Biochemist: The target is 2-amino-4-hydroxy-6-hydroxymethyldihydropteridine pyrophosphokinase from Planctomycetota.

Target sequence: MSRETVKAYVGLGSNLGDRAGMLRRAIEGLCALGEPGTLVVSSVYETAPVDAPAGSPSFLNAVAGVTTKLDAPSLRDALMRLERAAGRQTGDRNAPRELDLDLLFFGDRVIETAELTVPHPRLHERRFVLEPLAELACGLVHPGLRRTVGDLRDNARTRFPGQVVTRVEVSLDLTLLRG

Starting minibinder: QEELERELYYRRLFFLEHYAIVLDAYFNSSSPRRRRMYLRMMIRGVRDYARFIRRWLRRLRRALQQ

Folding the sequences together gives this model.
Amino acid sequence: MSRETVKAYVGLGSNLGDRAGMLRRAIEGLCALGEPGTLVVSSVYETAPVDAPAGSPSFLNAVAGVTTKLDAPSLRDALMRLERAAGRQTGDRNAPRELDLDLLFFGDRVIETAELTVPHPRLHERRFVLEPLAELACGLVHPGLRRTVGDLRDNARTRFPGQVVTRVEVSLDLTLLRG
Amino acid sequence: QEELERELYYRRLFFLEHYAIVLDAYFNSSSPRRRRMYLRMMIRGVRDYARFIRRWLRRLRRALQQ
Repeated sequence: MSRETVKAYVGLGSNLGDRAGMLRRAIEGLCALGEPGTLVVSSVYETAPVDAPAGSPSFLNAVAGVTTKLDAPSLRDALMRLERAAGRQTGDRNAPRELDLDLLFFGDRVIETAELTVPHPRLHERRFVLEPLAELACGLVHPGLRRTVGDLRDNARTRFPGQVVTRVEVSLDLTLLRG
Repeated sequence: QEELERELYYRRLFFLEHYAIVLDAYFNSSSPRRRRMYLRMMIRGVRDYARFIRRWLRRLRRALQQ
């Protein structure tokens, strides 16, 4: 058994163009960065964008998990490269698709450097993270807050009722990953 | 068409990054089943990108005819 494999959870969001295709391609990347057979993916949720221009489409959000031999900085770097390559343009209806990729958990580790904070510092305040994450990791204990993900989700529902998060029937078309 | 050019720039960049990640996994896998999966991902990615380019060229042509 490798002592160097770690279960990681990544938050995904996209709010422009082929949102489902963007999430699919990001999840394919995560699959390739993880150990065989370890990918798990949540349902897809639709959420209102924060600080977005008028007329911006809503986000599609999901969470994925993989077990990986990569260390946390290497995984974050791969996520950052994909995110940066997706680009972002506020206020432009014809702008490239946006992709947000957030490293939420890296095993039970607490990492606090200038370039990386794990667990993600805002996850406990974000229903668009906690609802899909709880589908995959309800019993996971947040190492800093000492609460389970399920507890954090329930607390966020009470504390942030204005964060509207709706589960949607959107196919990411992940059939290739089953082979 | 500044918006069209920006769309192409990022779509190309993302295609290349996704392709690089999957290709690296392909070469680092010894499992024929996994290698076929990665190859299928890359083939689909190339087909999707080619479809985007054809649509993008039609949109550019329309913009230039104004």

Structural biologist: All structures and outcomes here are computed predictions, with no experimental confirmation.

Biochemist: The first variant combines R to E at position 6 and M to K at position 37. Binder R6 hydrogen-bonds to the target's R88 backbone, and M37 rests against target L177. Harmful or helpful?

Structural biologist: Harmful, the predictions suggest. E6 finds no lasting contact, while K37 lies against target L176 and L177. The lost hydrogen bond or a charge beside leucines could be responsible.

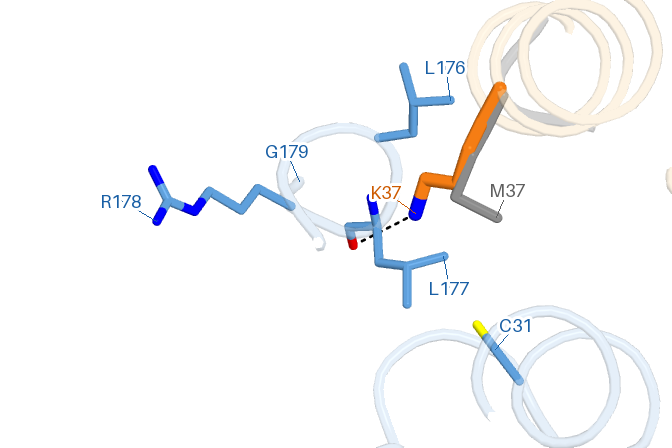
M to K at position 37 near target L176 and L177, with the old side chain gray, the new orange and target residues blue. Throughout, dashed lines are the polar contacts of just the one model drawn; the text follows the consensus of the predictions, so the two can differ.

Biochemist: Binder R34 touches target P36. Does R to Y at position 34 raise, lower or preserve binding?

Structural biologist: It raises predicted binding greatly, giving a new working design. Y34 meets target P36 and G37, and binder R44 gains a salt bridge to target E28. This loop may prefer an uncharged neighbor.

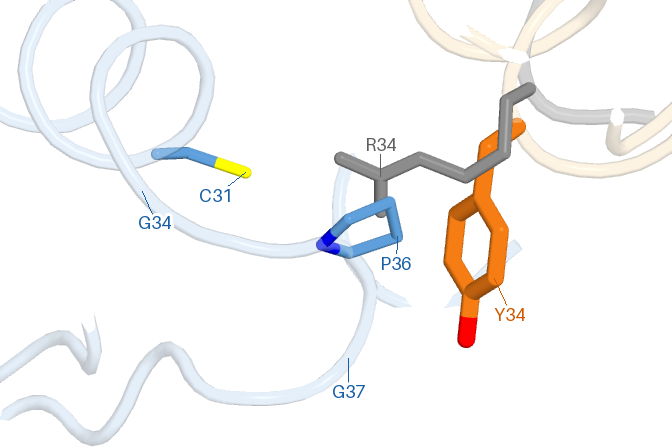
R to Y at position 34, with target P36 and G37.

Biochemist: Binder R44 pairs with target E28 and D173 and touches L176 and the like-charged R24. Does R to Y at position 44 damage the interface?

Structural biologist: Yes, predicted binding suffers. Y44 keeps only L176, and binder D48 loses its salt bridge to target R24. Pairing with the acids probably outweighs arginine's repulsion from R24.

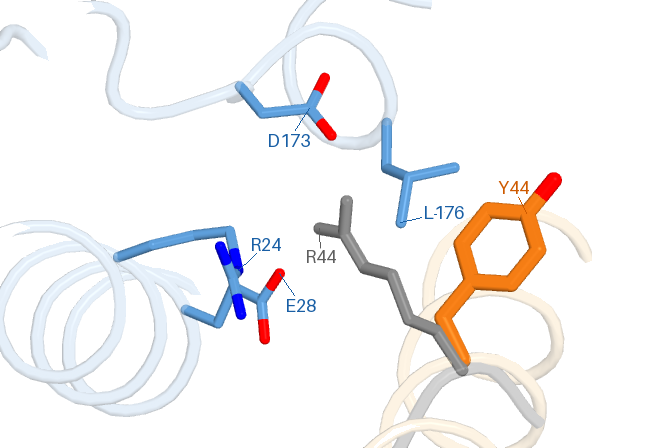
R to Y at position 44, with target R24, E28, D173 and L176.

Biochemist: Should I prioritize M to W at position 37, where methionine touches target L177?

Structural biologist: No, predicted binding falls. W37 reaches target C31 and P36 as well as L177, so the contacts don't explain it. Perhaps the rigid ring fits less comfortably than flexible methionine.

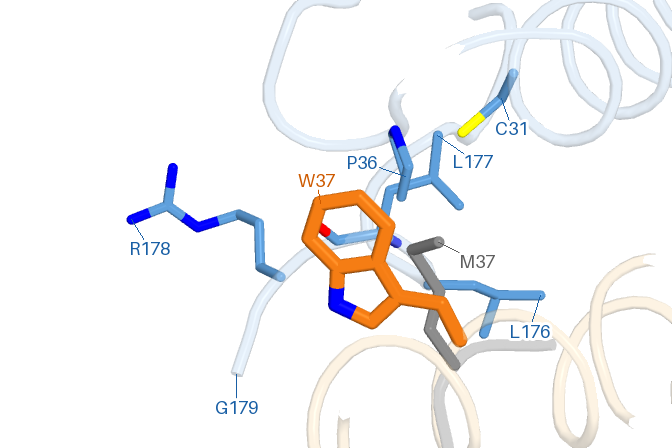
M to W at position 37, with target C31, P36 and L177.

Biochemist: Binder F14 nestles among target M22, R25, L82, A85, A86 and L99. Is F to W at position 14 harmful or helpful?

Structural biologist: Harmful, as modelled. W14 keeps those neighbors, but binder H18 loses its hold on target R25 and E28. The larger ring may overfill this mostly nonpolar pocket.

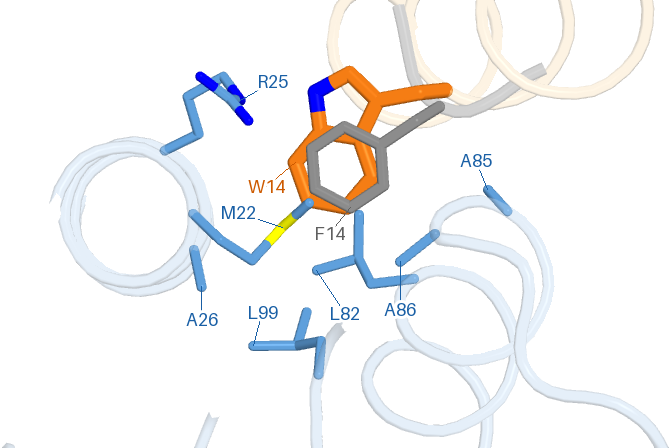
F to W at position 14, with target M22, R25, L82 and L99.

Biochemist: Binder D48 forms salt bridges with target R24 and R25, while Q65 has no stable partner. What do D to E at position 48 and Q to R at position 65 do together?

Structural biologist: They raise predicted binding, and both enter the working design. E48 keeps the bridges, and R65 stays off the target. Glutamate's longer reach may help, but neither replacement can be credited alone.

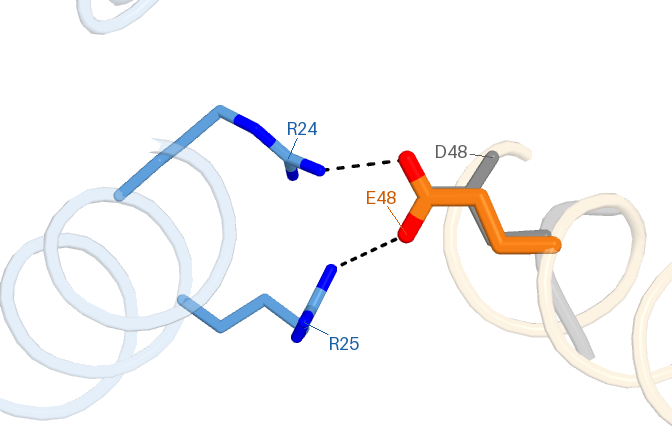
D to E at position 48, with target R24 and R25.

Biochemist: Binder Y49 makes no lasting target contact. Would Y to F at position 49 hurt?

Structural biologist: No, predicted binding holds, and the working design keeps tyrosine. F49 also lacks a partner, so the hydroxyl seems unimportant to this interface.

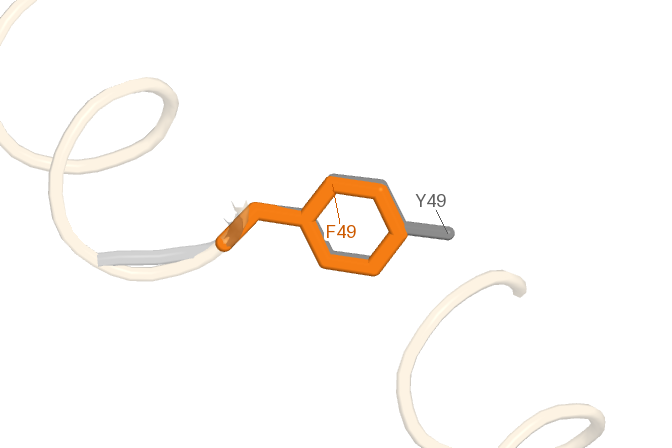
Y to F at position 49, with no target residue close enough to draw.

Biochemist: Binder E17 touches target A85 and forms a salt bridge with R81. Is E to L at position 17 worth prioritizing?

Structural biologist: Not particularly; predicted binding is about the same, so E17 stays. Leucine lies against target R81 and L82, and nonpolar contact may offset the lost bridge.

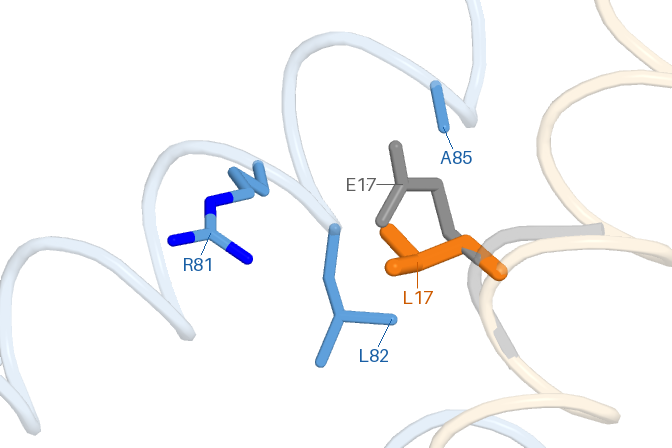
E to L at position 17, with target R81, L82 and A85.

Biochemist: Binder M41 sits against target E28 and L177. Is M to I at position 41 harmful or helpful?

Structural biologist: Helpful in the predictions, so I41 joins the working design. It adds target L176, although binder R33 lets go of target G179. A compact, branched side chain may fit these leucines better.

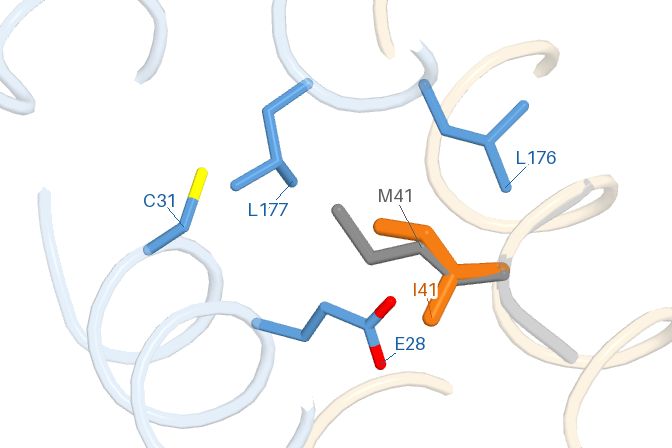
M to I at position 41, with target E28, L176 and L177.

Biochemist: Binder R6 now touches target G91, and E48 pairs with target R24 and R25. Do R to H at position 6 and E to I at position 48 raise, lower or preserve binding?

Structural biologist: Together they lower predicted binding. H6 hydrogen-bonds to the target's R88 backbone, while I48 merely rests on R25. I suspect the lost salt bridges, though either replacement could contribute.

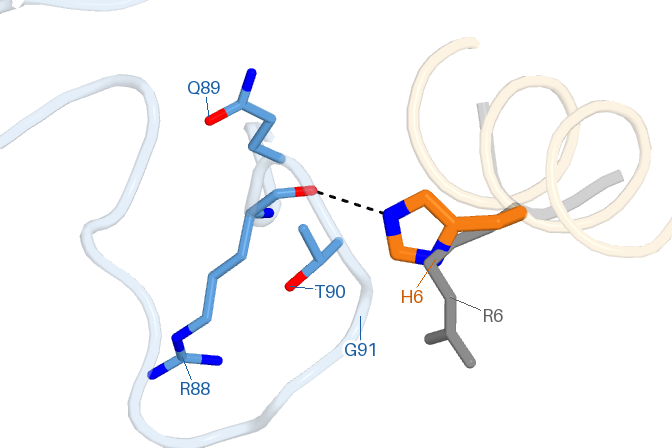
R to H at position 6, with target R88 and G91.

Biochemist: Binder L13 touches target A85, and binder A25 touches target A32. Would L to V at position 13 with A to V at position 25 damage the interface?

Structural biologist: Yes, predicted binding suffers badly. The binder can't be placed reliably, so its contacts offer no explanation. Valine favors helices less than either original residue and might crowd target A32, but the replacements' effects are inseparable.

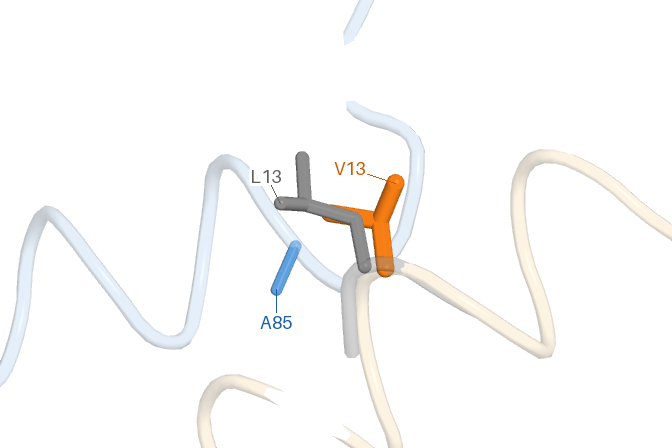
L to V at position 13, with target A85.

Biochemist: Binder Y34 now rests on target P36. Should I prioritize Y to Q at position 34?

Structural biologist: There's no particular reason; predicted binding is essentially unchanged, and Y34 stays. Q34 also touches P36, suggesting the earlier gain owes more to removing arginine than to adding a ring.

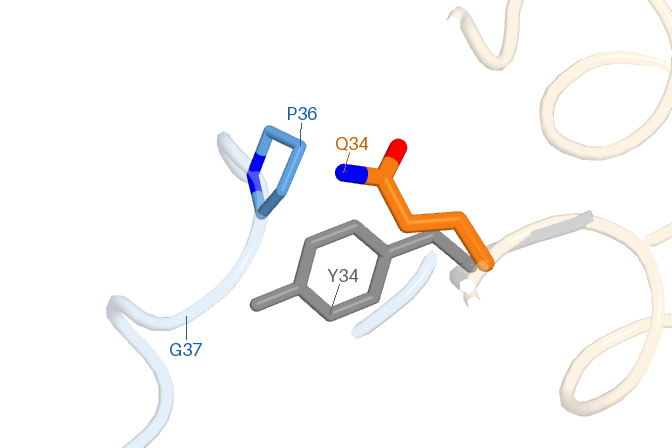
Y to Q at position 34, with target P36 and G37.

Biochemist: Binder Y10 covers target A86 and G87. Is Y to L at position 10 harmful or helpful?

Structural biologist: Predicted to be harmful. L10 only grazes target A85, and binder F14 loses target L99. A broad ring probably covers these small residues better.

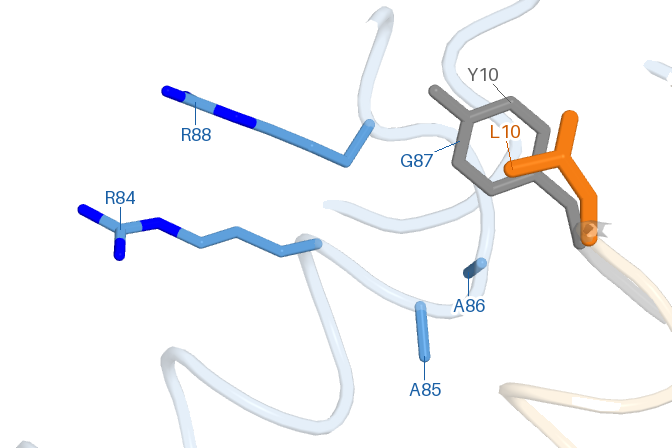
Y to L at position 10, with target A85, A86 and G87.

Biochemist: What does L to R at position 13 do to binding, given that leucine touches target A85?

Structural biologist: It roughly preserves predicted binding, and L13 remains. R13 also touches A85, presumably using its aliphatic stem in place of leucine.

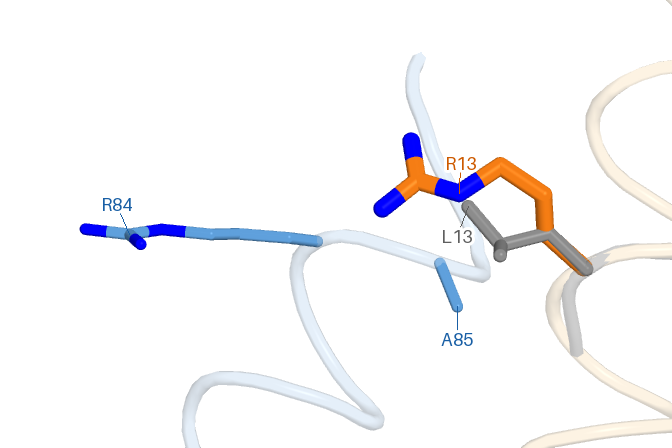
L to R at position 13, with target R84 and A85.

Biochemist: Binder H18 sits against target R25 and E28, hydrogen-bonding to the former's backbone and to E28. Does H to R at position 18 damage the interface?

Structural biologist: Yes, predicted binding drops sharply. R18 forms a salt bridge with E28 and still touches R25, but loses the backbone hydrogen bond. Its length and charge probably fit poorly beside that target arginine.

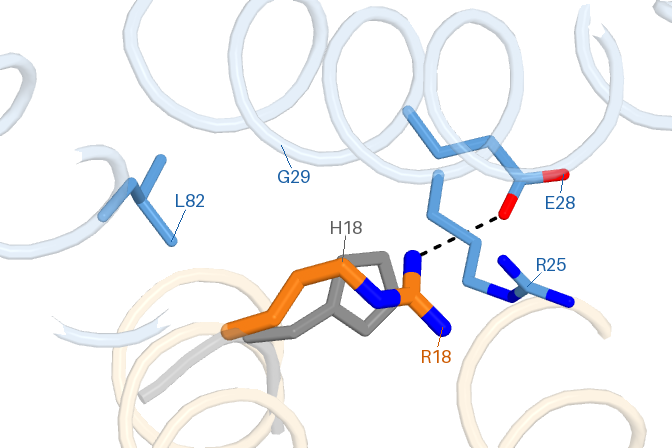
H to R at position 18, with target R25 and E28.

Biochemist: Binder R6 touches target G91, and Y10 covers target A86 and G87. Should I prioritize R to D at position 6 with Y to E at position 10?

Structural biologist: No, predicted binding falls steeply. D6 has no stable partner, and E10 only brushes target R88. The binder shifts, and its F14 loses target M22 and L82. The acids, singly or together, may unseat the first helix.

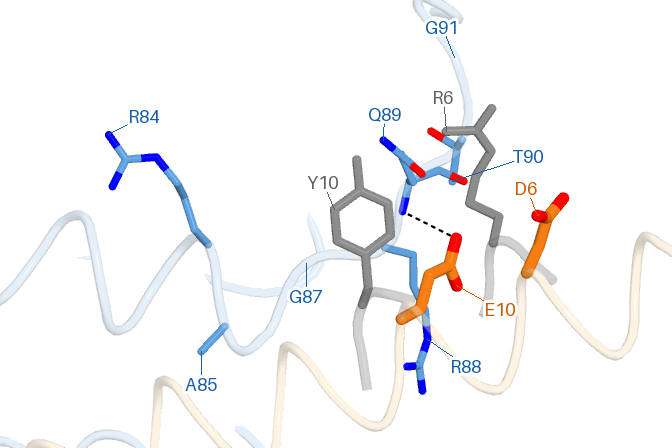
Y to E at position 10 and R to D at position 6, with target G87, R88 and G91.

Biochemist: Which design is best overall?

Structural biologist: The one carrying Y34, I41, E48 and R65. Its interface is confidently modelled, and it is predicted to bind far better than the start.

Final sequence: QEELERELYYRRLFFLEHYAIVLDAYFNSSSPRYRRMYLRIMIRGVREYARFIRRWLRRLRRALRQ

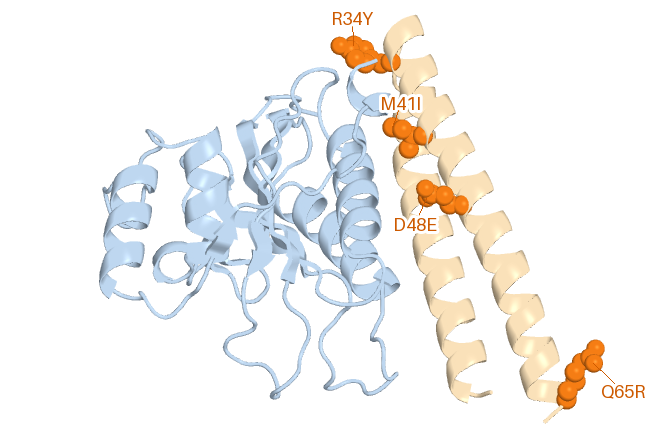
The final complex, with the target pale blue, the binder pale orange and changed side chains as orange spheres.

Biochemist: What does this target want from a binder?

Structural biologist: On the binder's first helix, the predictions favor F14 in the pocket around target M22, L82 and L99, a broad ring like Y10 over A86 and G87, and compact, hydrogen-bonding H18 beside R25 and E28. Binder I21 and Y38 also make nonpolar contacts, but are never varied.

On the second helix, they favor an uncharged residue at 34, M37 and I41 against the target's terminal leucines, R44 pairing with target E28 and D173, and probably an acid at 48 facing target R24 and R25. Binder positions 13, 17 and 49 tolerate some change.

They argue against tryptophan at 14 or 37, arginine at 18 or 34, leucine at 10 and tyrosine at 44. Valines at 13 and 25, and acids at 6 and 10, fare badly as pairs. Keeping R6 is prudent, though it is never replaced alone.